# Minibinder against a Bacillaceae STAS/SEC14 domain-containing protein

The binder covered a largely hydrophobic surface of helices, loops and strands on its target, a STAS/SEC14 domain-containing protein from Bacillaceae. All structures and binding effects here were computed, and none was measured.

Target sequence: MMLEILNSRDPSTVVVSFAGKATKEDAERLDKHVQVQFKEDEKFNVLAFINDIDGTNFSGIINGFKVDIKRWNQFNKFAVITEMELAGNLASLANYLPGIRVKYFKPFEEEDAWSWILAEGEPE

Starting binder sequence: QSYEEFLDEQADYYEERKEEILEAVEKQIDLVEKEMEKAKDSDDEDYKLLLEFIHKKLKRLRKLLKKGDRKSLKEFYIALAYFAAFILFFIVIQ

Computed backbone of the complex, before any changes:
């Protein structure tokens, strides 16, 4: 089991957990879940746990992966929860794309990630 | 808004913030190079290939920013979008 879609405390936030090898089937399950939950013009947040992925077949992913980023416009906030600091740092470069905000958190900072995700409802 | 108008807006954005973004990209290159050195004698070949791929993509981003003409800045947007999707897809989302 490479991808689990978890219960979310916020209907606008998709919660996912990754462990082990990522597969094309995992990507299709996530895409279908998003299609069911959100309209094409509806933005949503992601809270993603990156658990230990030792044993992931990186060479197979690199060689066979074709990225379809048509859903990029729907991302609002993307919280990455991981012990892997390099992954978190690399992900933050996405902040130079329009529309998306990405922030990484350590596993013990999960509540901080939720606070960050939920903060944008504040009227000014 | 047409796709060409959108790309022009992104090129304007990157031109205005070129030095900041270049510094961020250079920092990531440095971090990846340090990680590659640490992994140099590792028998985790998949991890070493991943680092080499990421390193190559970051150097492409740097090259486009340093060149800095309109065409290169539009290409930077596209390259950054694919890089971010790869990182988020590979590490966080499928």
């Amino acid at each position: 089991m490479m991808l689990e879609i978890l219960n979310s405390r916020d209907p606008s936030t998709v919660v996912v957990s990754f462990a082990g090898k990522a597969t094309k089937e995992d990507a299709e399950r996530l895409d279908k879940h998003v299609q069911v939950q959100f309209k094409e013009d509806e933005k949503f947040n992601v809270l993603a746990f990156i658990n230990d992925i030792d044993g992931t077949n990186f060479s197979g992913i690199i060689n066979g992966f074709k990225v379809d980023i048509k859903r990029w416009n729907q991302f609002n906030k993307f919280a990455v929860i991981t012990e892997m600091e390099l992954a978190g740092n690399l992900a933050s470069l996405a902040n130079y794309l329009p529309g998306i905000r990405v922030k990484y958190f350590k596993p013990f900072e999960e509540e901080d990630a939720w606070s960050w995700i939920l903060a944008e409802g504040e009227p000014e | 808004q047409s796709y060409e108008e959108f790309l022009d807006e992104q090129a304007d954005y990157y031109e205005e913030r070129k030095e900041e973004i270049l510094e961020a990209v250079e920092k990531q290159i440095d971090l990846v190079e340090k990680e590659m050195e640490k992994a140099k004698d590792s028998d985790d070949e998949d991890y070493k290939l991943l680092l080499e791929f990421i390193h190559k993509k970051l150097k492409r981003l740097r090259k486009l920013l340093k060149k800095g003409d309109r065409k290169s800045l539009k290409e930077f947007y596209i390259a950054l979008a694919y890089f971010a999707a790869f990182i988020l897809f590979f590490i966080v989302i499928q």

The binder had 94 residues, forming three helices and a short tail. Each trial made one or more swaps in the baseline, the best design up to that point.

Trial 1. Y77A+A81G+F89N changed helix 3, where Y77 touched target L97 and P98, A81 target L97, and F89 target F65. The predicted verdict was an impaired binder. All three replacements only grazed the target, and binder L80 lost target L93. Removing so much nonpolar surface probably hurt, though no swap was isolated.

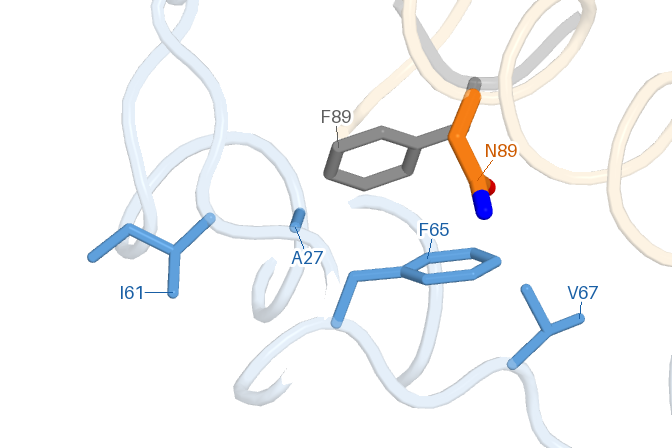
F89N near target I61, F65 and V67, with the old side chain gray, the new one orange and target residues blue. These views use one predicted model apiece and draw its polar contacts as dashes; the text counts only contacts that most of the models share.

Trial 2. F89M changed only the ring against target F65. Predicted binding was about as strong as in the baseline. The pose shifted, M89 met target F18 and F58, and binder Y82 and A85 took over target F65. A flexible hydrophobic chain apparently could stand in for the ring.

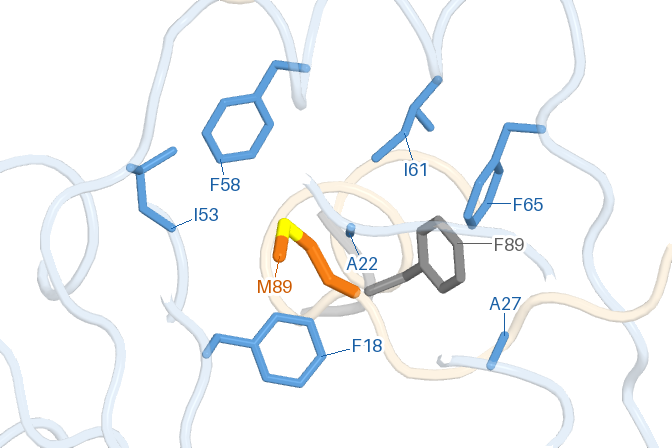
F89M with target F18, F58 and F65.

Trial 3. L31I altered a helix 1 leucine resting on target N89. Carrying it, the binder was essentially unchanged in predicted binding. I31 only brushed target L86 and N89, suggesting that a close fit here mattered little.

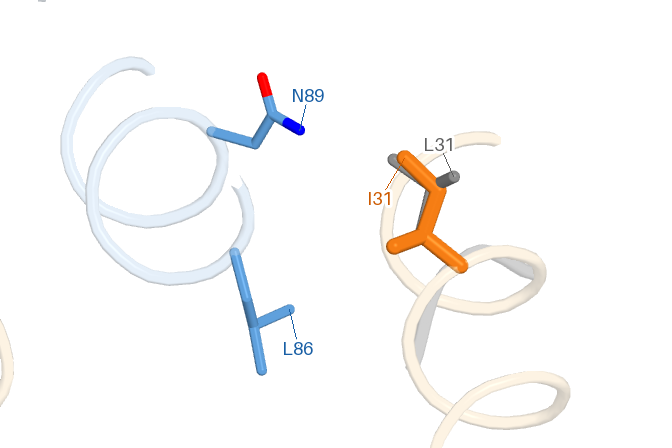
L31I with target L86 and N89.

Trial 4. Q10F+I21E+L58M replaced helix 1 contacts with target P98 and Y96, and a helix 2 contact with target L90, respectively. The computed verdict was a greatly impaired binder. F10 found no lasting partner, and M58 moved to target L93. E21 still touched target Y96, but binder E20 lost its hydrogen bond to that tyrosine. A second acid beside E20, replacing a hydrophobic contact, was one plausible cause.

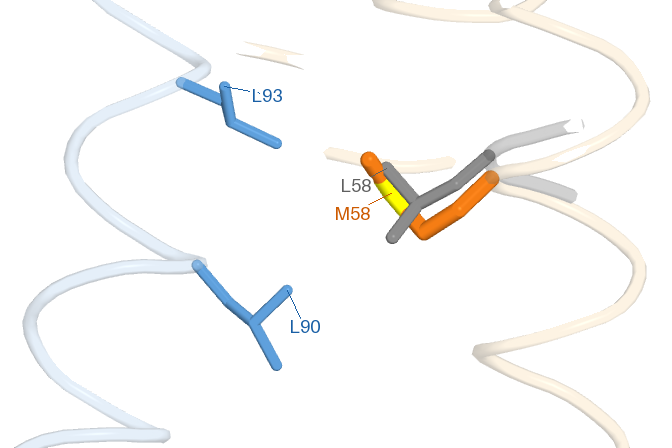
L58M with target L90 and L93.

Trial 5. Y14M+F86A+V92P spanned helix 1, helix 3 and the tail. Y14 lay against target Y96 and hydrogen-bonded to its backbone, F86 touched target I62, and V92 target F78. Modelled binding was about as strong as the baseline's. In a shifted pose, M14 kept only faint contact, A86 met target I61, and P92 target K21. A new hydrogen bond from binder Q28 to the backbone of target N89 may have offset the losses.

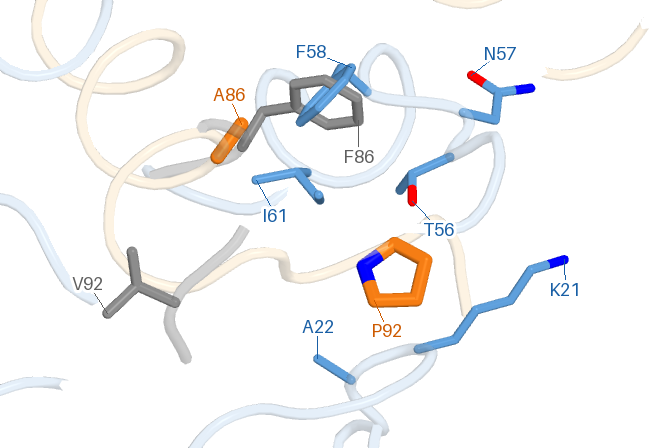
V92P and F86A near target K21, F58 and I61, with the old binder laid onto the new pose.

Trial 6. F90M replaced a ring at the start of the tail that touched target F58 and I61. The binder's predicted binding was largely unchanged. M90 met target I53 instead, so the original aromatic contacts seemed dispensable.

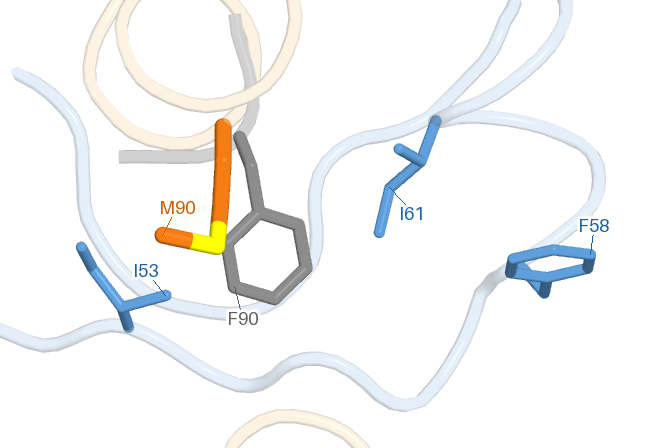
F90M with target I53, F58 and I61.

Trial 7. E20Q+I21N+L50M changed the helix 1 hydrogen bond to target Y96, the isoleucine against that same ring, and a helix 2 leucine touching target F58 and I62. The predicted verdict was a severely impaired binder. No reliable placement on the target emerged, so contacts could not explain the result. As in trial 4, position 21 had become polar, a suggestive but unisolated link.

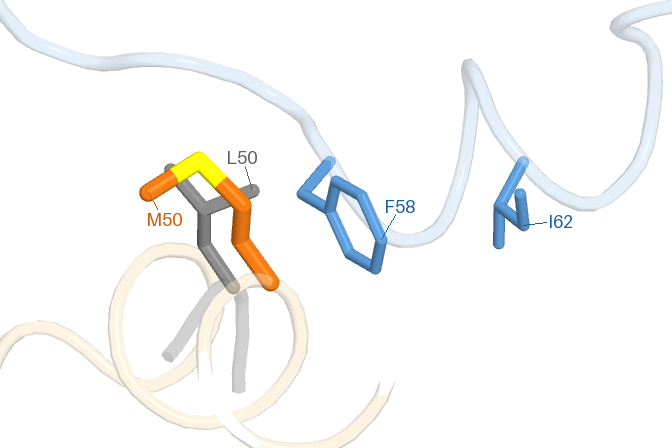
L50M with target F58 and I62.

Trial 8. Q28Y+I87N+V92M involved Q28 in helix 1, against target N89 and L93; I87 in helix 3, against target L90 and A91; and V92 in the tail, against target F78. Predicted binding was weaker than in the baseline. Y28 kept both partners and M92 added target F18, but N87 scarcely reached target L90. An amide probably suited that nonpolar patch poorly, though the other swaps may have contributed.

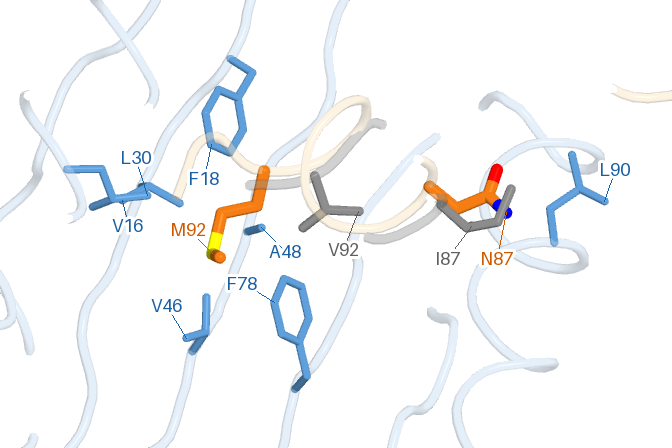
V92M and I87N with target F18, F78 and L90.

Trial 9. I93L changed a tail residue touching target L30. With it, the binder was about unchanged in computed binding. L93 rested on target A27 and formed a backbone-to-backbone hydrogen bond with target A22, while binder D46 lost its bond to target S59. The tail seemed to have comparable alternative placements.

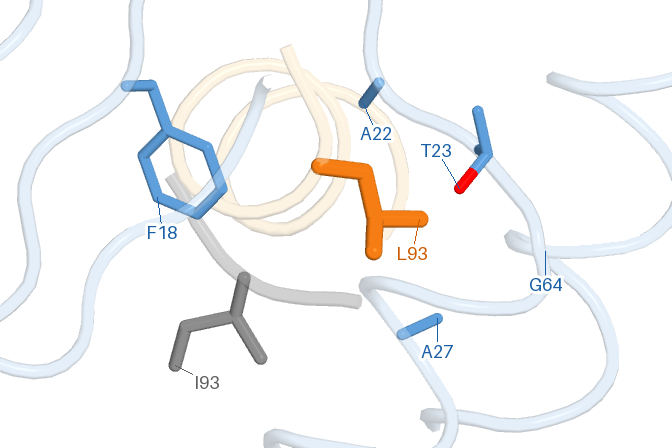
I93L near target A22 and A27, with the old binder laid onto the new pose.

Trial 10. F6I replaced a ring early in helix 1 that leaned on target P98. The predicted verdict was an equivalent binder. I6 made no persistent contact, while binder L88 gained target V102. The ring's contact was probably peripheral.

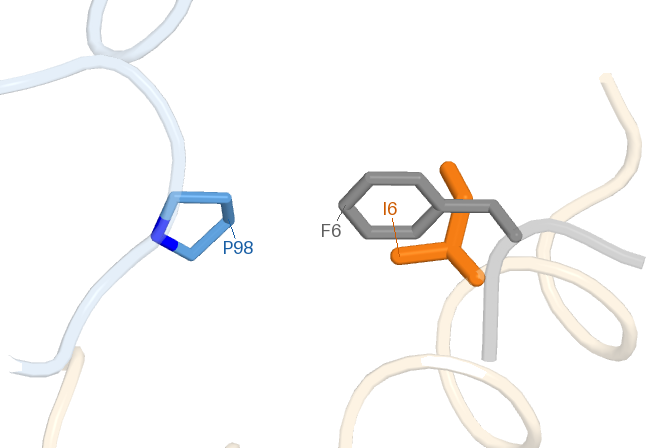
F6I with target P98.

Trial 11. F90A shortened the tail side chain touching target F58 and I61 to a methyl group. Binding was predicted to be about as strong as in the baseline. A90 only skimmed target I61. Together with F90M, this suggested that position 90 needed no bulk.

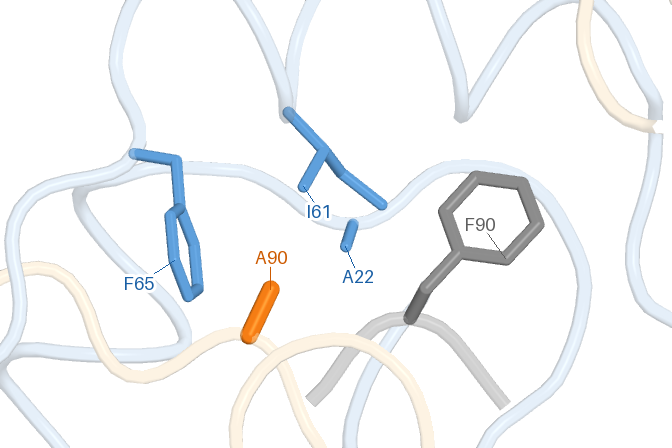
F90A near target I61 and F65, with the old binder laid onto the new pose.

Trial 12. A81K lengthened a helix 3 residue touching target L97. Carrying it, the binder was improved in predicted binding and became the baseline. K81 kept target L97 and reached target W72, while binder Y82, I91 and V92 gained target I69, V80 and V16, respectively. Lysine's long hydrocarbon stem can lie along a tryptophan ring while its charge stays in water, which may explain the gain.

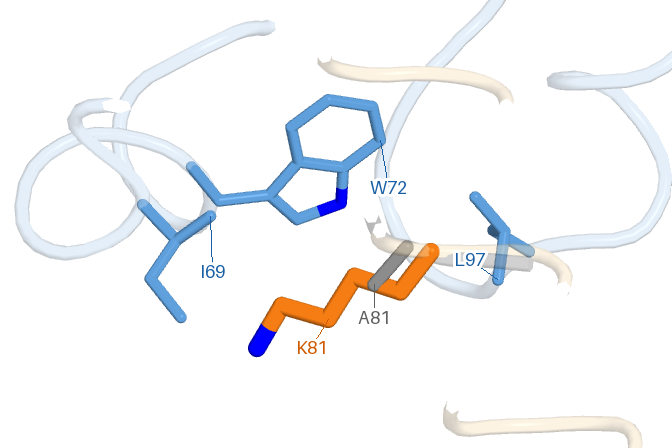
A81K with target I69, W72 and L97.

Trial 13. F86A, now on its own, removed a helix 3 ring that touched target I61 and F65 in the new baseline. The computed verdict was an equivalent binder. A86 kept target F65, although binder F89 and I91 lost contacts. As in trial 5, the ring appeared unnecessary.

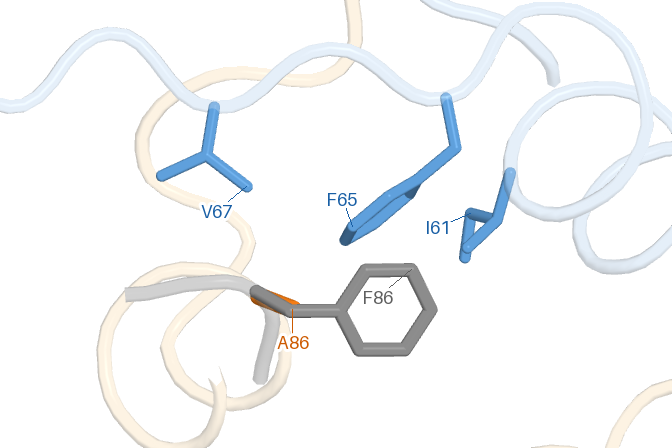
F86A with target I61, F65 and V67.

Trial 14. E35D+A84P+Q94Y changed E35 in helix 1, against target L86; A84 in helix 3, against target W72 and A94; and the terminal Q94, which grazed target A22 and I61. Modelled binding was weaker than the baseline's. The pose moved, D35 nearly lost its contact, P84 kept only target A94, and Y94 had no stable partner. Proline cannot donate a helical backbone hydrogen bond and may have distorted helix 3.

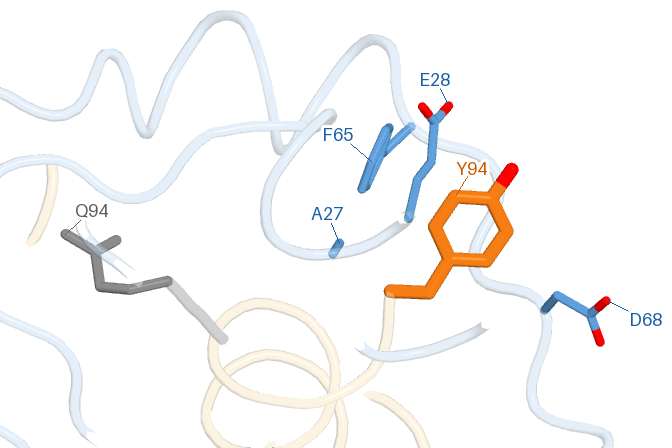
Q94Y near target A27, F65 and D68, with the old binder laid onto the new pose.

Trial 15. F53Y+L88Y+Q94R altered F53 in helix 2, against target F58 and I62; L88 in helix 3, against target W72 and F78; and the lightly touching Q94. The binder was heavily impaired in predicted binding. Both tyrosines kept the old partners, Y88 added target A91, A94 and V102, and R94 met target A22 and T23. Added contacts did not explain the loss, but burying hydroxyl groups among nonpolar residues may have been costly.

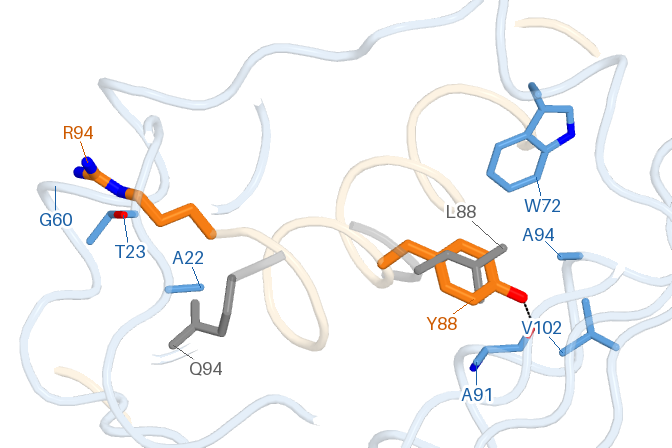
Q94R and L88Y with target A22, T23, W72 and V102.

Trial 16. A24P+L49F+A84F changed A24 in helix 1, against target Y96; L49 in helix 2, grazing target F58; and A84, against target W72 and A94. The predicted verdict was an impaired binder. P24 kept its partner, F49 met target F58 and I62, and F84 added target F78, A91, I100 and V102. However, the pose shifted, and binder A85 and L88 lost target W72. The ring at 84 may have crowded its neighbours, or proline may have bent helix 1.

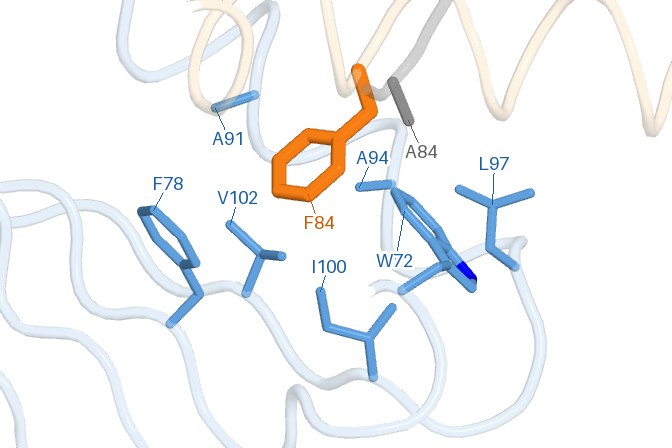
A84F with target W72, F78, A94 and V102.

Trial 17. I21V+A85Q+F90G changed I21, against target Y96; A85 in helix 3, against target W72; and F90, by then against target I53 and I61. Predicted binding was stronger than in the baseline, and all three swaps were carried forward. V21 kept target Y96, Q85 spanned target I69 and W72, and G90 had no lasting contact. The pose shifted, with binder K81 leaving target L97 and binder Q28 hydrogen-bonding to the backbone of target L90. Glutamine's reach or glycine's flexibility may have helped, but neither was tested alone.

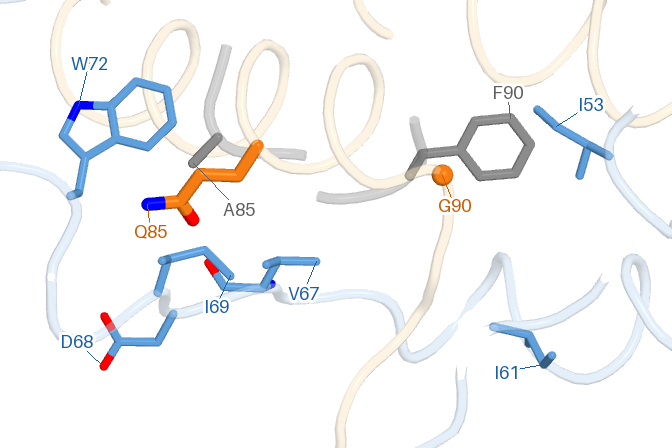
A85Q and F90G with target I53, I61, I69 and W72.

Trial 18. Q28N shortened a helix 1 residue that touched target N89, L90 and L93 and hydrogen-bonded to the backbone of the first two. With it, the binder was about unchanged in expected binding. N28 kept those partners and the bond to target L90, so a shorter amide apparently sufficed.

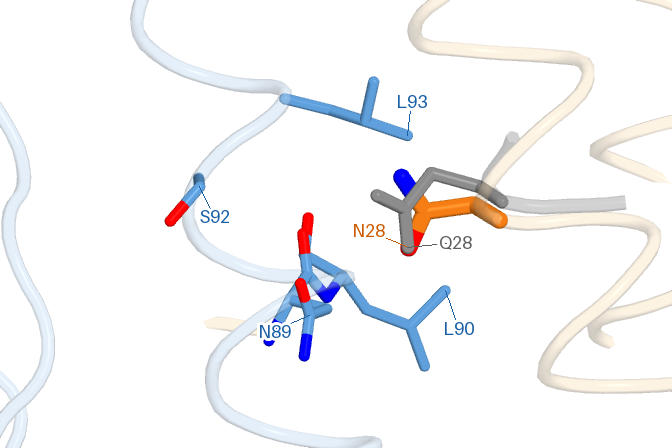
Q28N with target N89, L90 and L93.

Trial 19. V25K+F86L+F89W changed V25 in helix 1, grazing target L93; F86, against target F58 and F65; and F89, now among target F18, I69, F75 and F78. The computed verdict was a greatly impaired binder. K25 still grazed target L93, L86 moved to target I62, and W89 traded target F18 and F78 for V67. Binder E20 lost its hydrogen bond to target Y96. Since position 86 had tolerated alanine, an oversized tryptophan or a charge near target L93 seemed likelier causes.

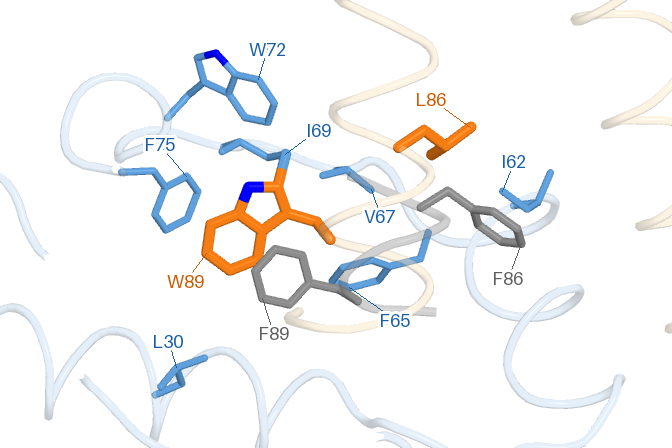
F89W and F86L with target I62, V67, I69 and F75.

The best design overall came from trial 17 and carried I21V+A81K+A85Q+F90G. Its predicted binding was far better than the starting binder's, and its interface was modelled with confidence.

Final binder sequence: QSYEEFLDEQADYYEERKEEVLEAVEKQIDLVEKEMEKAKDSDDEDYKLLLEFIHKKLKRLRKLLKKGDRKSLKEFYIALKYFAQFILFGIVIQ

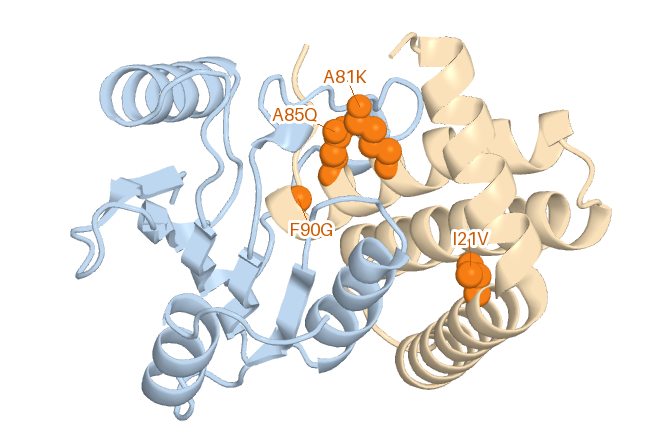
The final complex, with the target pale blue, the binder pale orange and side chains that differ from the start as orange spheres.

The predictions favored a mostly nonpolar helix 3, with binder Y77, L80, F83, I87 and L88 covering the target's L90 to P98 stretch, W72 and F78. Position 84 fared best as alanine, and 89 as phenylalanine or methionine. Long side chains with polar tips suited 81 and 85 beside target W72, though only K81 was isolated. In helix 1, the favored designs held target Y96 with E20 and a branched hydrophobic residue at 21, and had an amide at 28 near the backbone of target L90. In helix 2, L50 and F53 covered target F58 and I62. Large rings at binder positions 6, 86 and 90 appeared optional.

On the evidence of combined swaps only, the predictions argued against polar residues at binder positions 21 and 87, prolines at 24 and 84, and tyrosines at 53 and 88. They also disfavored extra bulk at 84 and 89, suggesting that fit mattered more on this surface than added contact.